A leucine on one of the target's strands offers a binder two things at once: a hydrophobic side chain to lean on and a backbone open to hydrogen bonding. Our target is a DUF2635 domain-containing protein from Escherichia coli, and our binder is a nanobody.

The target sequence: MNKMKVKAAPGMKFPMEDNARKYITTEAVIVENTAYYRRAVQDGDLILVAEEPETAEQDTGPEKTKAKKEKQVGSNE

The starting nanobody: QVQLQESGGGLVQAGGSLRLSCAVSGIDFSLSELYWYRQAPGKQRELVAIIYPNGRTDYADSAKGRFTISRDNTKNTVYLQMDNLKPEDTAVYYCNALSPSGDYWGQGTQVTVSS

The two are predicted to dock like this:
């Protein structure tokens, strides 16, 4: 199954699909790429977060700063 | 086979305008966050603009009021309209897409602004 890493938009919390008493907030979580979460991303309630590469190179990926506060890494090549 | 292909760079006089394009394939474009970065010689790469899946935008302070990011989900293309260009805007501009499947970068396009 496809997964994606998301956090809530600034100032928001978003209920988990499988437990409405749990919320996605400022901490990034990995969720299944379901219609529920895809709609949240399309609506702007959730924001994608870059996954740190586990096998790729270390680091030299660009830093995404001003408008996003997540730690991020890019695959350069 | 993810591809990001930038175009529209070149040489322009100060005060002029350029429109950069980045055509994207191989990802779910409508769910992707799309970014423009730039890197001038001897400097760190810096964020220029973001456009989110819902169309919201954010800009670096250096770009506000002069640059406009936009997206066309029917063409899988993100744009950067750059107006009132200044010599300090000279840099390689990079397209970046963050999608559910990964974080992808273009090869960059050179923008040179002469005084």
């Amino acid at each position: 199954m496809n997964k994606m890493k998301v956090k809530a938009a600034p100032g928001m919390k978003f209920p988990m699909e499988d437990n409405a008493r749990k919320y996605i907030t400022t901490e990034a979580v990995i969720v299944e790429n379901t219609a529920y979460y895809r709609r949240a991303v399309q609506d702007g309630d959730l924001i994608l977060v870059a996954e740190e590469p586990e096998t790729a190179e270390q680091d030299t990926g660009p830093e995404k700063t001003k408008a996003k506060k997540e730690k991020q890494v890019g695959s350069n090549e | 086979q993810v591809q990001l292909q930038e175009s529209g760079g070149g040489l322009v006089q100060a005060g002029g305008s350029l429109r950069l394009s980045c055509a994207v394939s191989g990802i779910d474009f409508s769910l992707s966050e799309l970014y423009w970065y730039r890197q001038a010689p001897g400097k760190q790469r810096e964020l220029v603009a973001i456009i989110y899946p819902n169309g919201r935008t954010d800009y670096a302070d250096s770009a506000k009021g002069r640059f406009t990011i936009s997206r066309d989900n029917t063409k899988n293309t993100v744009y950067l309209q750059m107006d009132n260009l200044k010599p300090e805007d000279t840099a390689v501009y990079y397209c970046n897409a963050l999608s559910p499947s990964g974080d992808y970068w273009g090869q960059g396009t050179q923008v040179t602004v002469s005084s």

Numbering runs sequentially along each chain, with no antibody scheme applied. All structures and effects here come from computation, not from experiment.

That leucine is target L48. At the start, binder E33 hydrogen-bonds to its backbone, while binder L98 and P100 pack against it. Nearby, CDR1 and CDR2 meet a target helix around V41. We compare each variant with the incumbent, the best design so far.

## Variant 1: E33->Y

Incorporating E33->Y is predicted to reduce affinity. In CDR1, the glutamate pairs its bond to the target's L48 backbone with a salt bridge to target K68. Tyrosine removes the charge and adds a large ring, and the variant finds no reliable pose. The ring may be too bulky so close to the strand.

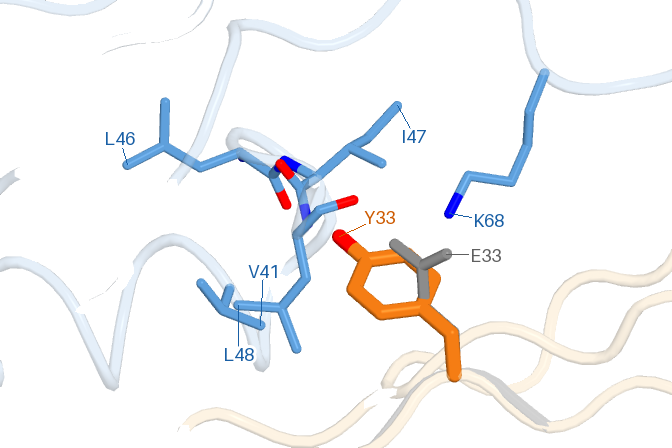
E33->Y on the earlier pose near target I47, L48 and K68, with the old side chain gray, the new one orange and target residues blue. These views use one predicted model apiece and draw its polar contacts as dashes; the text follows the consensus of the predictions, so the two can differ.

## Variant 2: L98->F

It seems that L98->F, placed in the incumbent, is unfavorable to predicted binding. This CDR3 leucine lies against target L48, V49 and A50, a nonpolar stretch. Phenylalanine is hydrophobic too, yet no convincing complex emerges, so shape probably matters as well as greasiness.

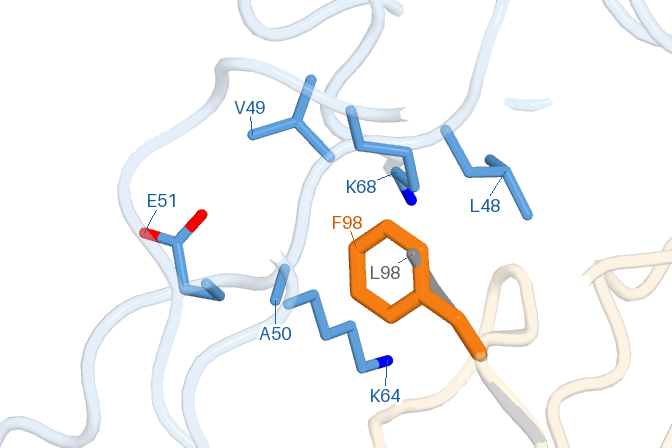
L98->F on the earlier pose, with target L48, V49 and A50.

## Variant 3: L98->A

For the L98->A variant, the modelled interface binds worse. Alanine leaves little to cover target L48, V49 and A50, and the placement becomes uncertain. With a larger and a smaller side chain both losing, we can infer that leucine is about the size this patch takes.

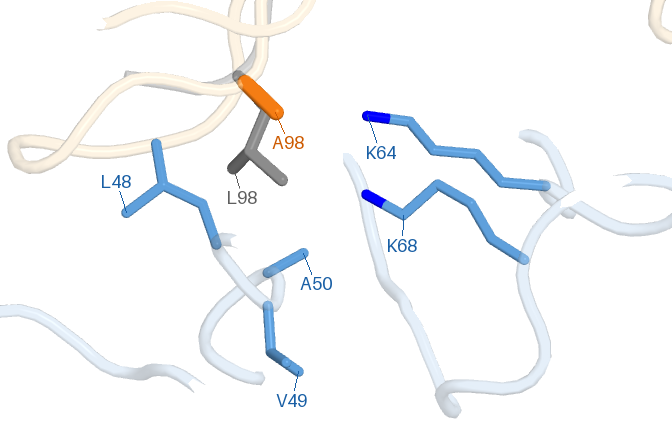
L98->A on the earlier pose, beside target L48, V49 and A50.

## Variant 4: Y35->D

The computed effect of Y35->D is unfavorable for binding. Binder Y35, in CDR1, packs against target K64 and K68 and hydrogen-bonds to the latter. An aspartate might seem a natural partner for lysines, but it yields no dependable pose. Its charge apparently cannot replace the ring's reach and surface.

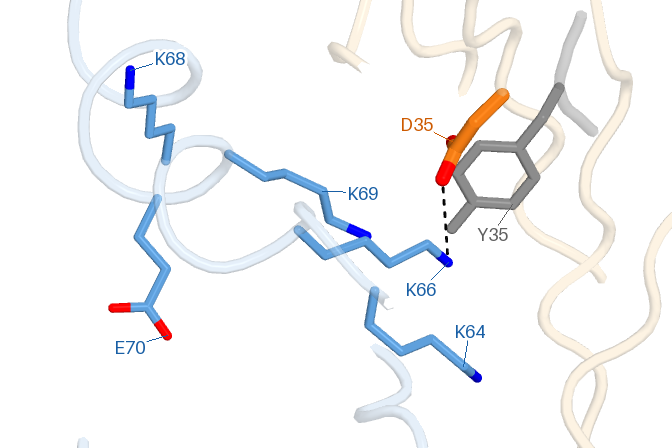
Y35->D, with target residues including K64, K66 and K68.

## Variant 5: S99->K

Following S99->K, the complex shows impaired binding in the prediction. This CDR3 serine only grazes target L48, and with lysine the nanobody has no clear docking position. So faint a contact explains little, though a long, charged chain may sit poorly between binder L98 and P100.

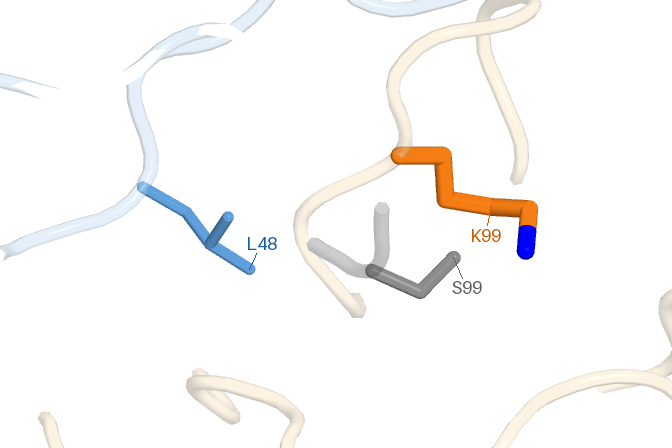
S99->K on the earlier pose, next to target L48.

## Variant 6: P53->K

With P53->K, the nanobody is expected to bind the target more loosely. The CDR2 proline rests on target V41, a compact ring on a small hydrophobic side chain. The lysine variant cannot be placed with confidence, perhaps because it brings charge to a nonpolar contact and also loosens the loop.

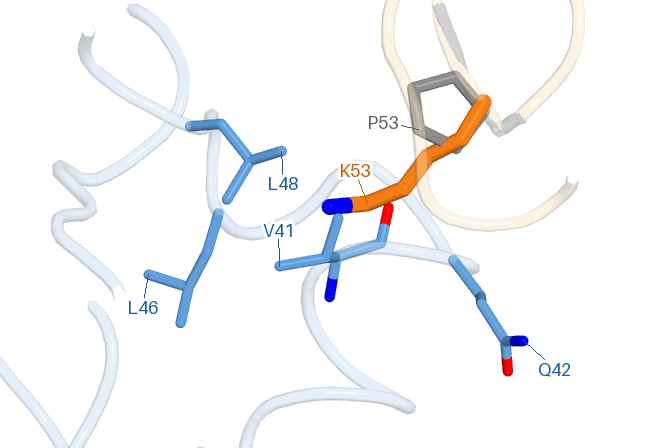
P53->K on the earlier pose, near target V41, Q42 and L46.

## Variant 7: N54->W

Incorporating N54->W lowers the predicted affinity. Binder N54, also in CDR2, nestles against target D43 and G44, where the helix ends. With tryptophan, no trustworthy arrangement appears. A glycine lets a partner come close to the backbone, and such a close approach may leave no room for an indole.

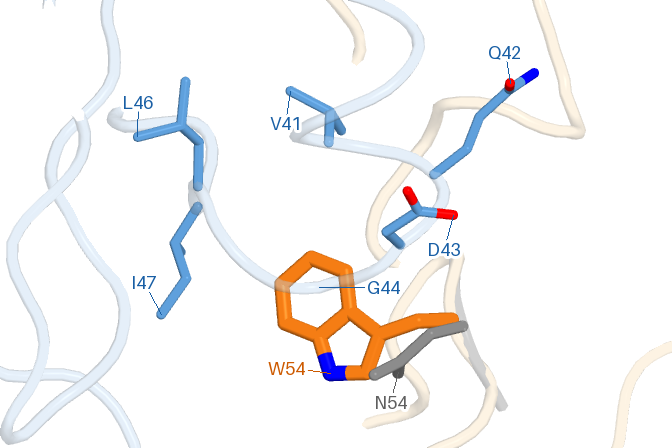
N54->W on the earlier pose, facing target Q42, D43 and G44.

## Variant 8: E33->N

It seems that E33->N is strongly favorable to predicted binding. Asparagine keeps the hydrogen bond to the target's L48 backbone, the salt bridge to target K68 goes, and the pose shifts. That ion pair is evidently dispensable. A short, neutral amide can both donate and accept hydrogen bonds, and it plausibly suits a strand better than a carboxylate or a bulky ring does. This variant becomes the incumbent.

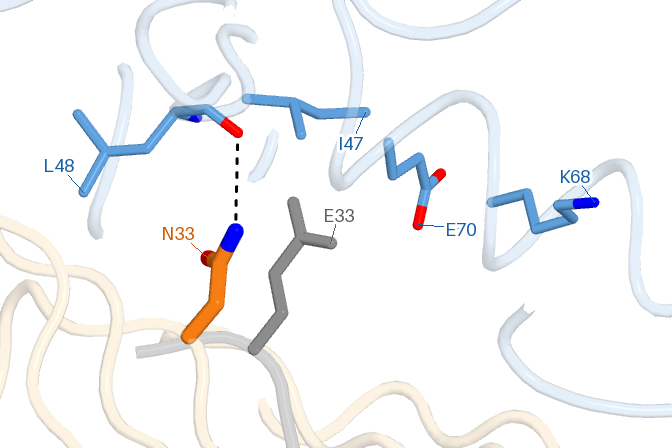
E33->N, with target I47, L48, K68 and E70.

## Variant 9: N33->K

For the N33->K variant, the interface is predicted to bind far worse. The asparagine's bond to target L48 gives way to a complex with no settled geometry. Lysine can donate hydrogen bonds, but it is long and charged. Everything tried here points to a compact, neutral polar group, and we keep N33.

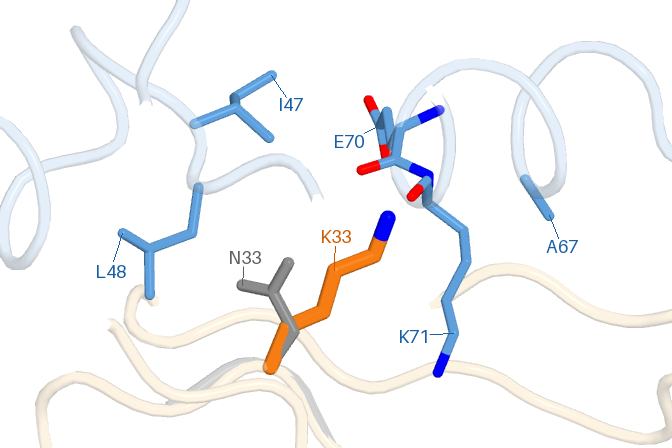
N33->K on the earlier pose, near target I47, L48 and E70.

## Variant 10: P100->F

P100->F comes out as unfavorable for modelled binding. The CDR3 proline touches both M4 and L48 of the target. Phenylalanine retains M4 but loses L48 as the pose moves. Proline's advantage may lie in spanning the two while stiffening the loop.

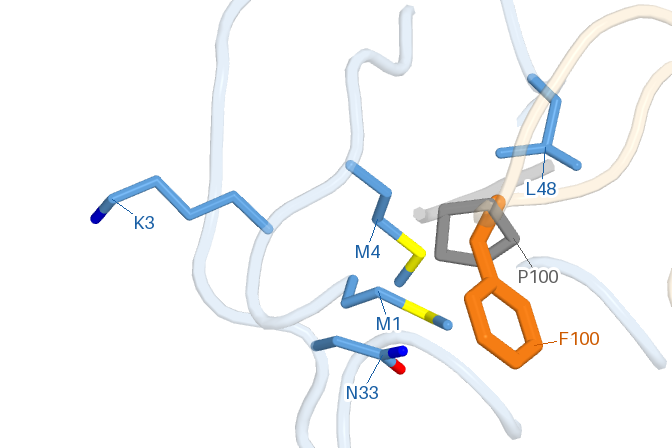
P100->F, with target M4, N33 and L48 among the residues drawn.

## Variant 11: P100->R

Following P100->R, the complex shows severely impaired computed binding. In a shifted pose, arginine hydrogen-bonds to the backbone of target M1 and packs against target M4 and N33. Like phenylalanine, however, it lets go of target L48. New contacts toward the chain's end do not seem to repay that loss.

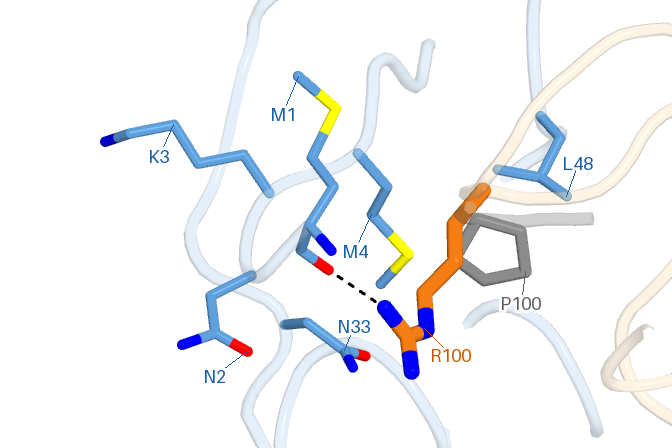
P100->R, with target M1, M4, N33 and L48.

## Variant 12: N54->Y

Once it carries N54->Y, the nanobody is predicted to bind much more loosely. Where asparagine fits against target D43 and G44, tyrosine gives no credible pose. This echoes tryptophan and supports the idea that the helix end has little space for an aromatic ring.

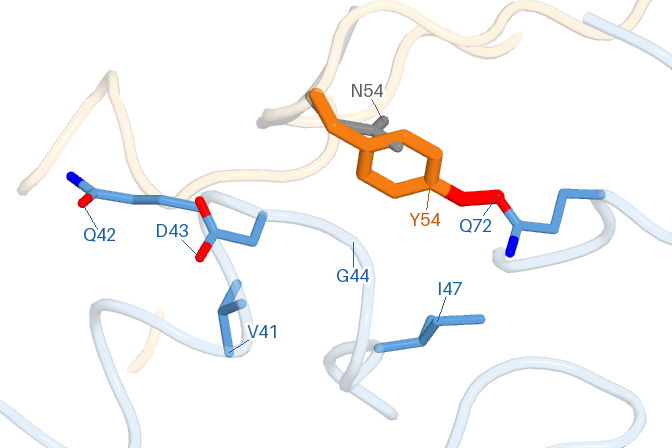
N54->Y, near target Q42, D43 and G44.

## Variant 13: N54->A

Incorporating N54->A is expected to weaken binding. The pose adjusts, and alanine merely brushes target Q42, D43 and G44, where asparagine packs properly on the last two. Smallness alone is therefore not enough: the position appears to need a modest side chain that still reaches the surface.

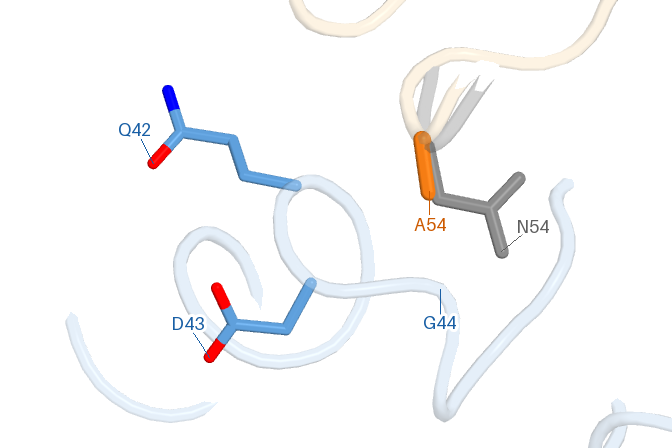
N54->A by target Q42, D43 and G44, with the old binder laid onto the new pose.

## Variant 14: L31->Q

L31->Q appears highly unfavorable to binding in the model. This CDR1 leucine lies along the target helix, against R38, V41 and Q42. Glutamine is similar in size but polar, and the complex loses any well-defined pose. The leucine probably works by covering the valine and the carbon-rich stems of its neighbors.

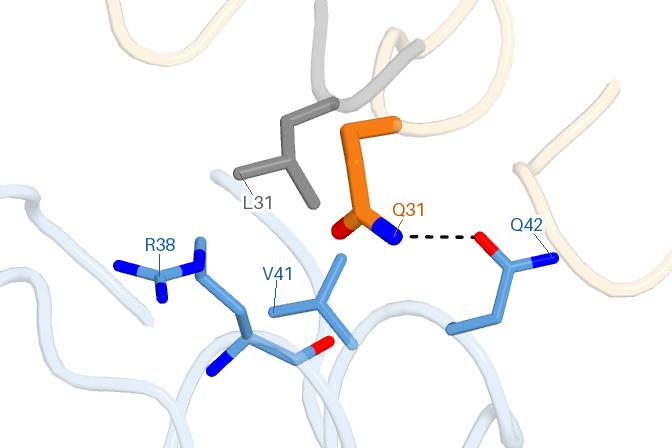
L31->Q against target R38, V41 and Q42.

## Variant 15: L31->Y

For the L31->Y variant, the computed interface binds much worse. Tyrosine offers plenty of nonpolar surface to target R38, V41 and Q42, but the docking is again unresolved. Taken with glutamine, this suggests that the helix prefers a medium-sized aliphatic partner.

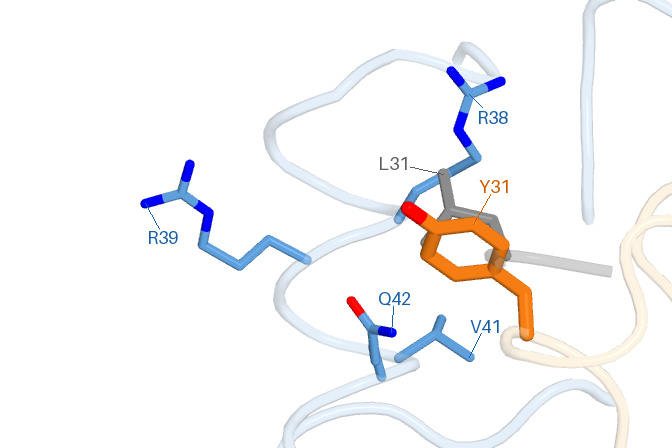
L31->Y beside target R38, R39, V41 and Q42.

## Variant 16: Y52->M

The predicted effect of Y52->M on binding is unfavorable. In the incumbent, this CDR2 tyrosine packs on target I47, next to L48 on the strand. Methionine hardly reaches I47, and the pose shifts. A broad, rigid ring likely covers the isoleucine better than a thin, flexible chain.

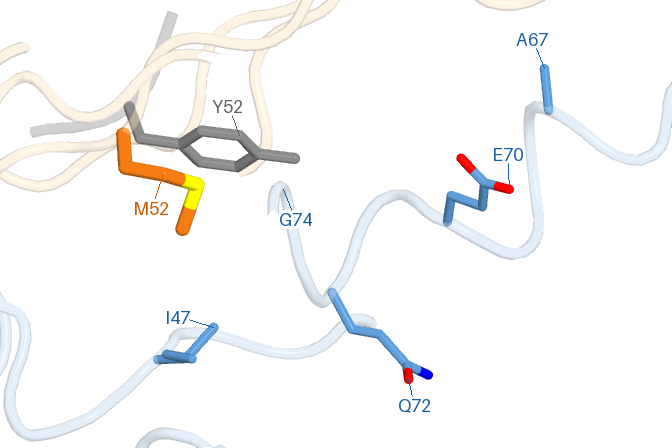
Y52->M, with target residues including I47, E70 and Q72.

## Variant 17: S99->Y

Following S99->Y, modelled binding is impaired. Tyrosine makes the same glancing contact with target L48 as serine, in a somewhat displaced pose. The contacts do not explain the loss, but both larger residues tried here do worse than serine.

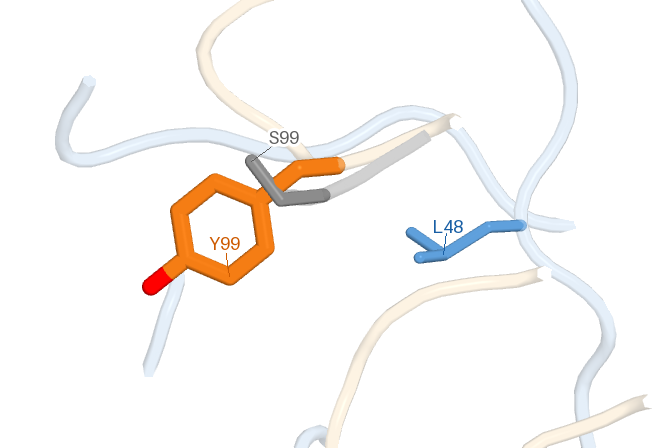
S99->Y next to target L48.

## Variant 18: D28->Q

With D28->Q in place, the nanobody is expected to hold the target more loosely. The CDR1 aspartate has no lasting target contact. Glutamine gains a hydrogen bond to target N33, and as the pose shifts, binder N96 gains one to target K68. These contacts leave the decline unexplained, and they remind us that extra hydrogen bonds need not make a better design.

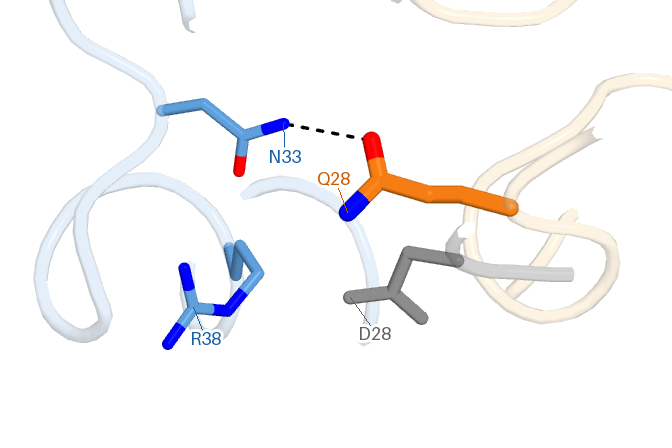
D28->Q, with target N33 and R38.

## Variant 19: D103->N

Incorporating D103->N is predicted to boost affinity. The CDR3 aspartate only skims target A50, whereas asparagine hydrogen-bonds to target Q72 in a different pose. Removing a negative charge near the target's acidic stretch after A50 may help, as may the new bond, but we cannot separate either from the rearrangement. This variant becomes the incumbent.

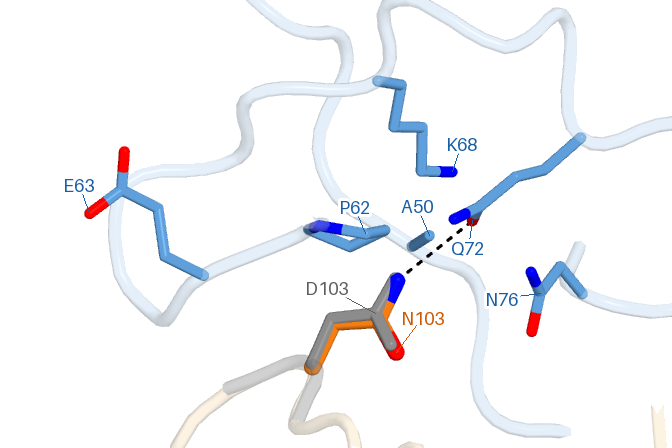
D103->N near target A50, Q72 and N76, with the old binder laid onto the new pose.

## The resulting design

The best design overall carries E33->N/D103->N. It is predicted to bind far better than the start, with moderate confidence in its interface.

Its sequence: QVQLQESGGGLVQAGGSLRLSCAVSGIDFSLSNLYWYRQAPGKQRELVAIIYPNGRTDYADSAKGRFTISRDNTKNTVYLQMDNLKPEDTAVYYCNALSPSGNYWGQGTQVTVSS

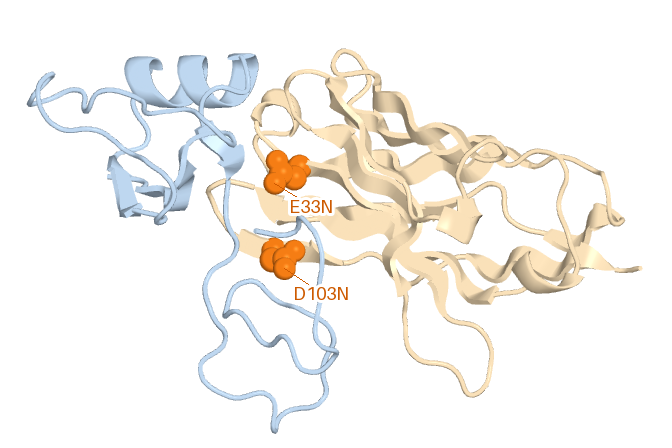
The whole final complex, with the target pale blue, the binder pale orange and the side chains that differ from the start as orange spheres.

So what does this target want? The predictions favor an interface built around its L48. Binder position 33 does best with a short, neutral amide that bonds to the backbone there. Leucine at 98 covers target L48, V49 and A50, proline at 100 spans target M4 and L48, and tyrosine at 52 covers target I47. On the helix, the models favor leucine at binder 31, proline at 53 against target V41, and asparagine at 54 against target D43 and G44.

Toward the target's C-terminus, binder N103 bonds to Q72, binder Y35 and Y37 bond to N76, and binder W105 packs on P62 and Q72. Asparagine is favored over aspartate at 103, and tyrosine over aspartate at 35. The partners in this region change between the starting and final models, so its details deserve more caution.

The predictions argue against new aromatic rings at binder 31, 33, 54, 98, 99 and 100, against long positive side chains at 33, 53, 99 and 100, and against trimming 54 or 98 to alanine. They favor preserving the close-fitting contacts on the strand and helix, with neutral amides in place of the acids at 33 and 103.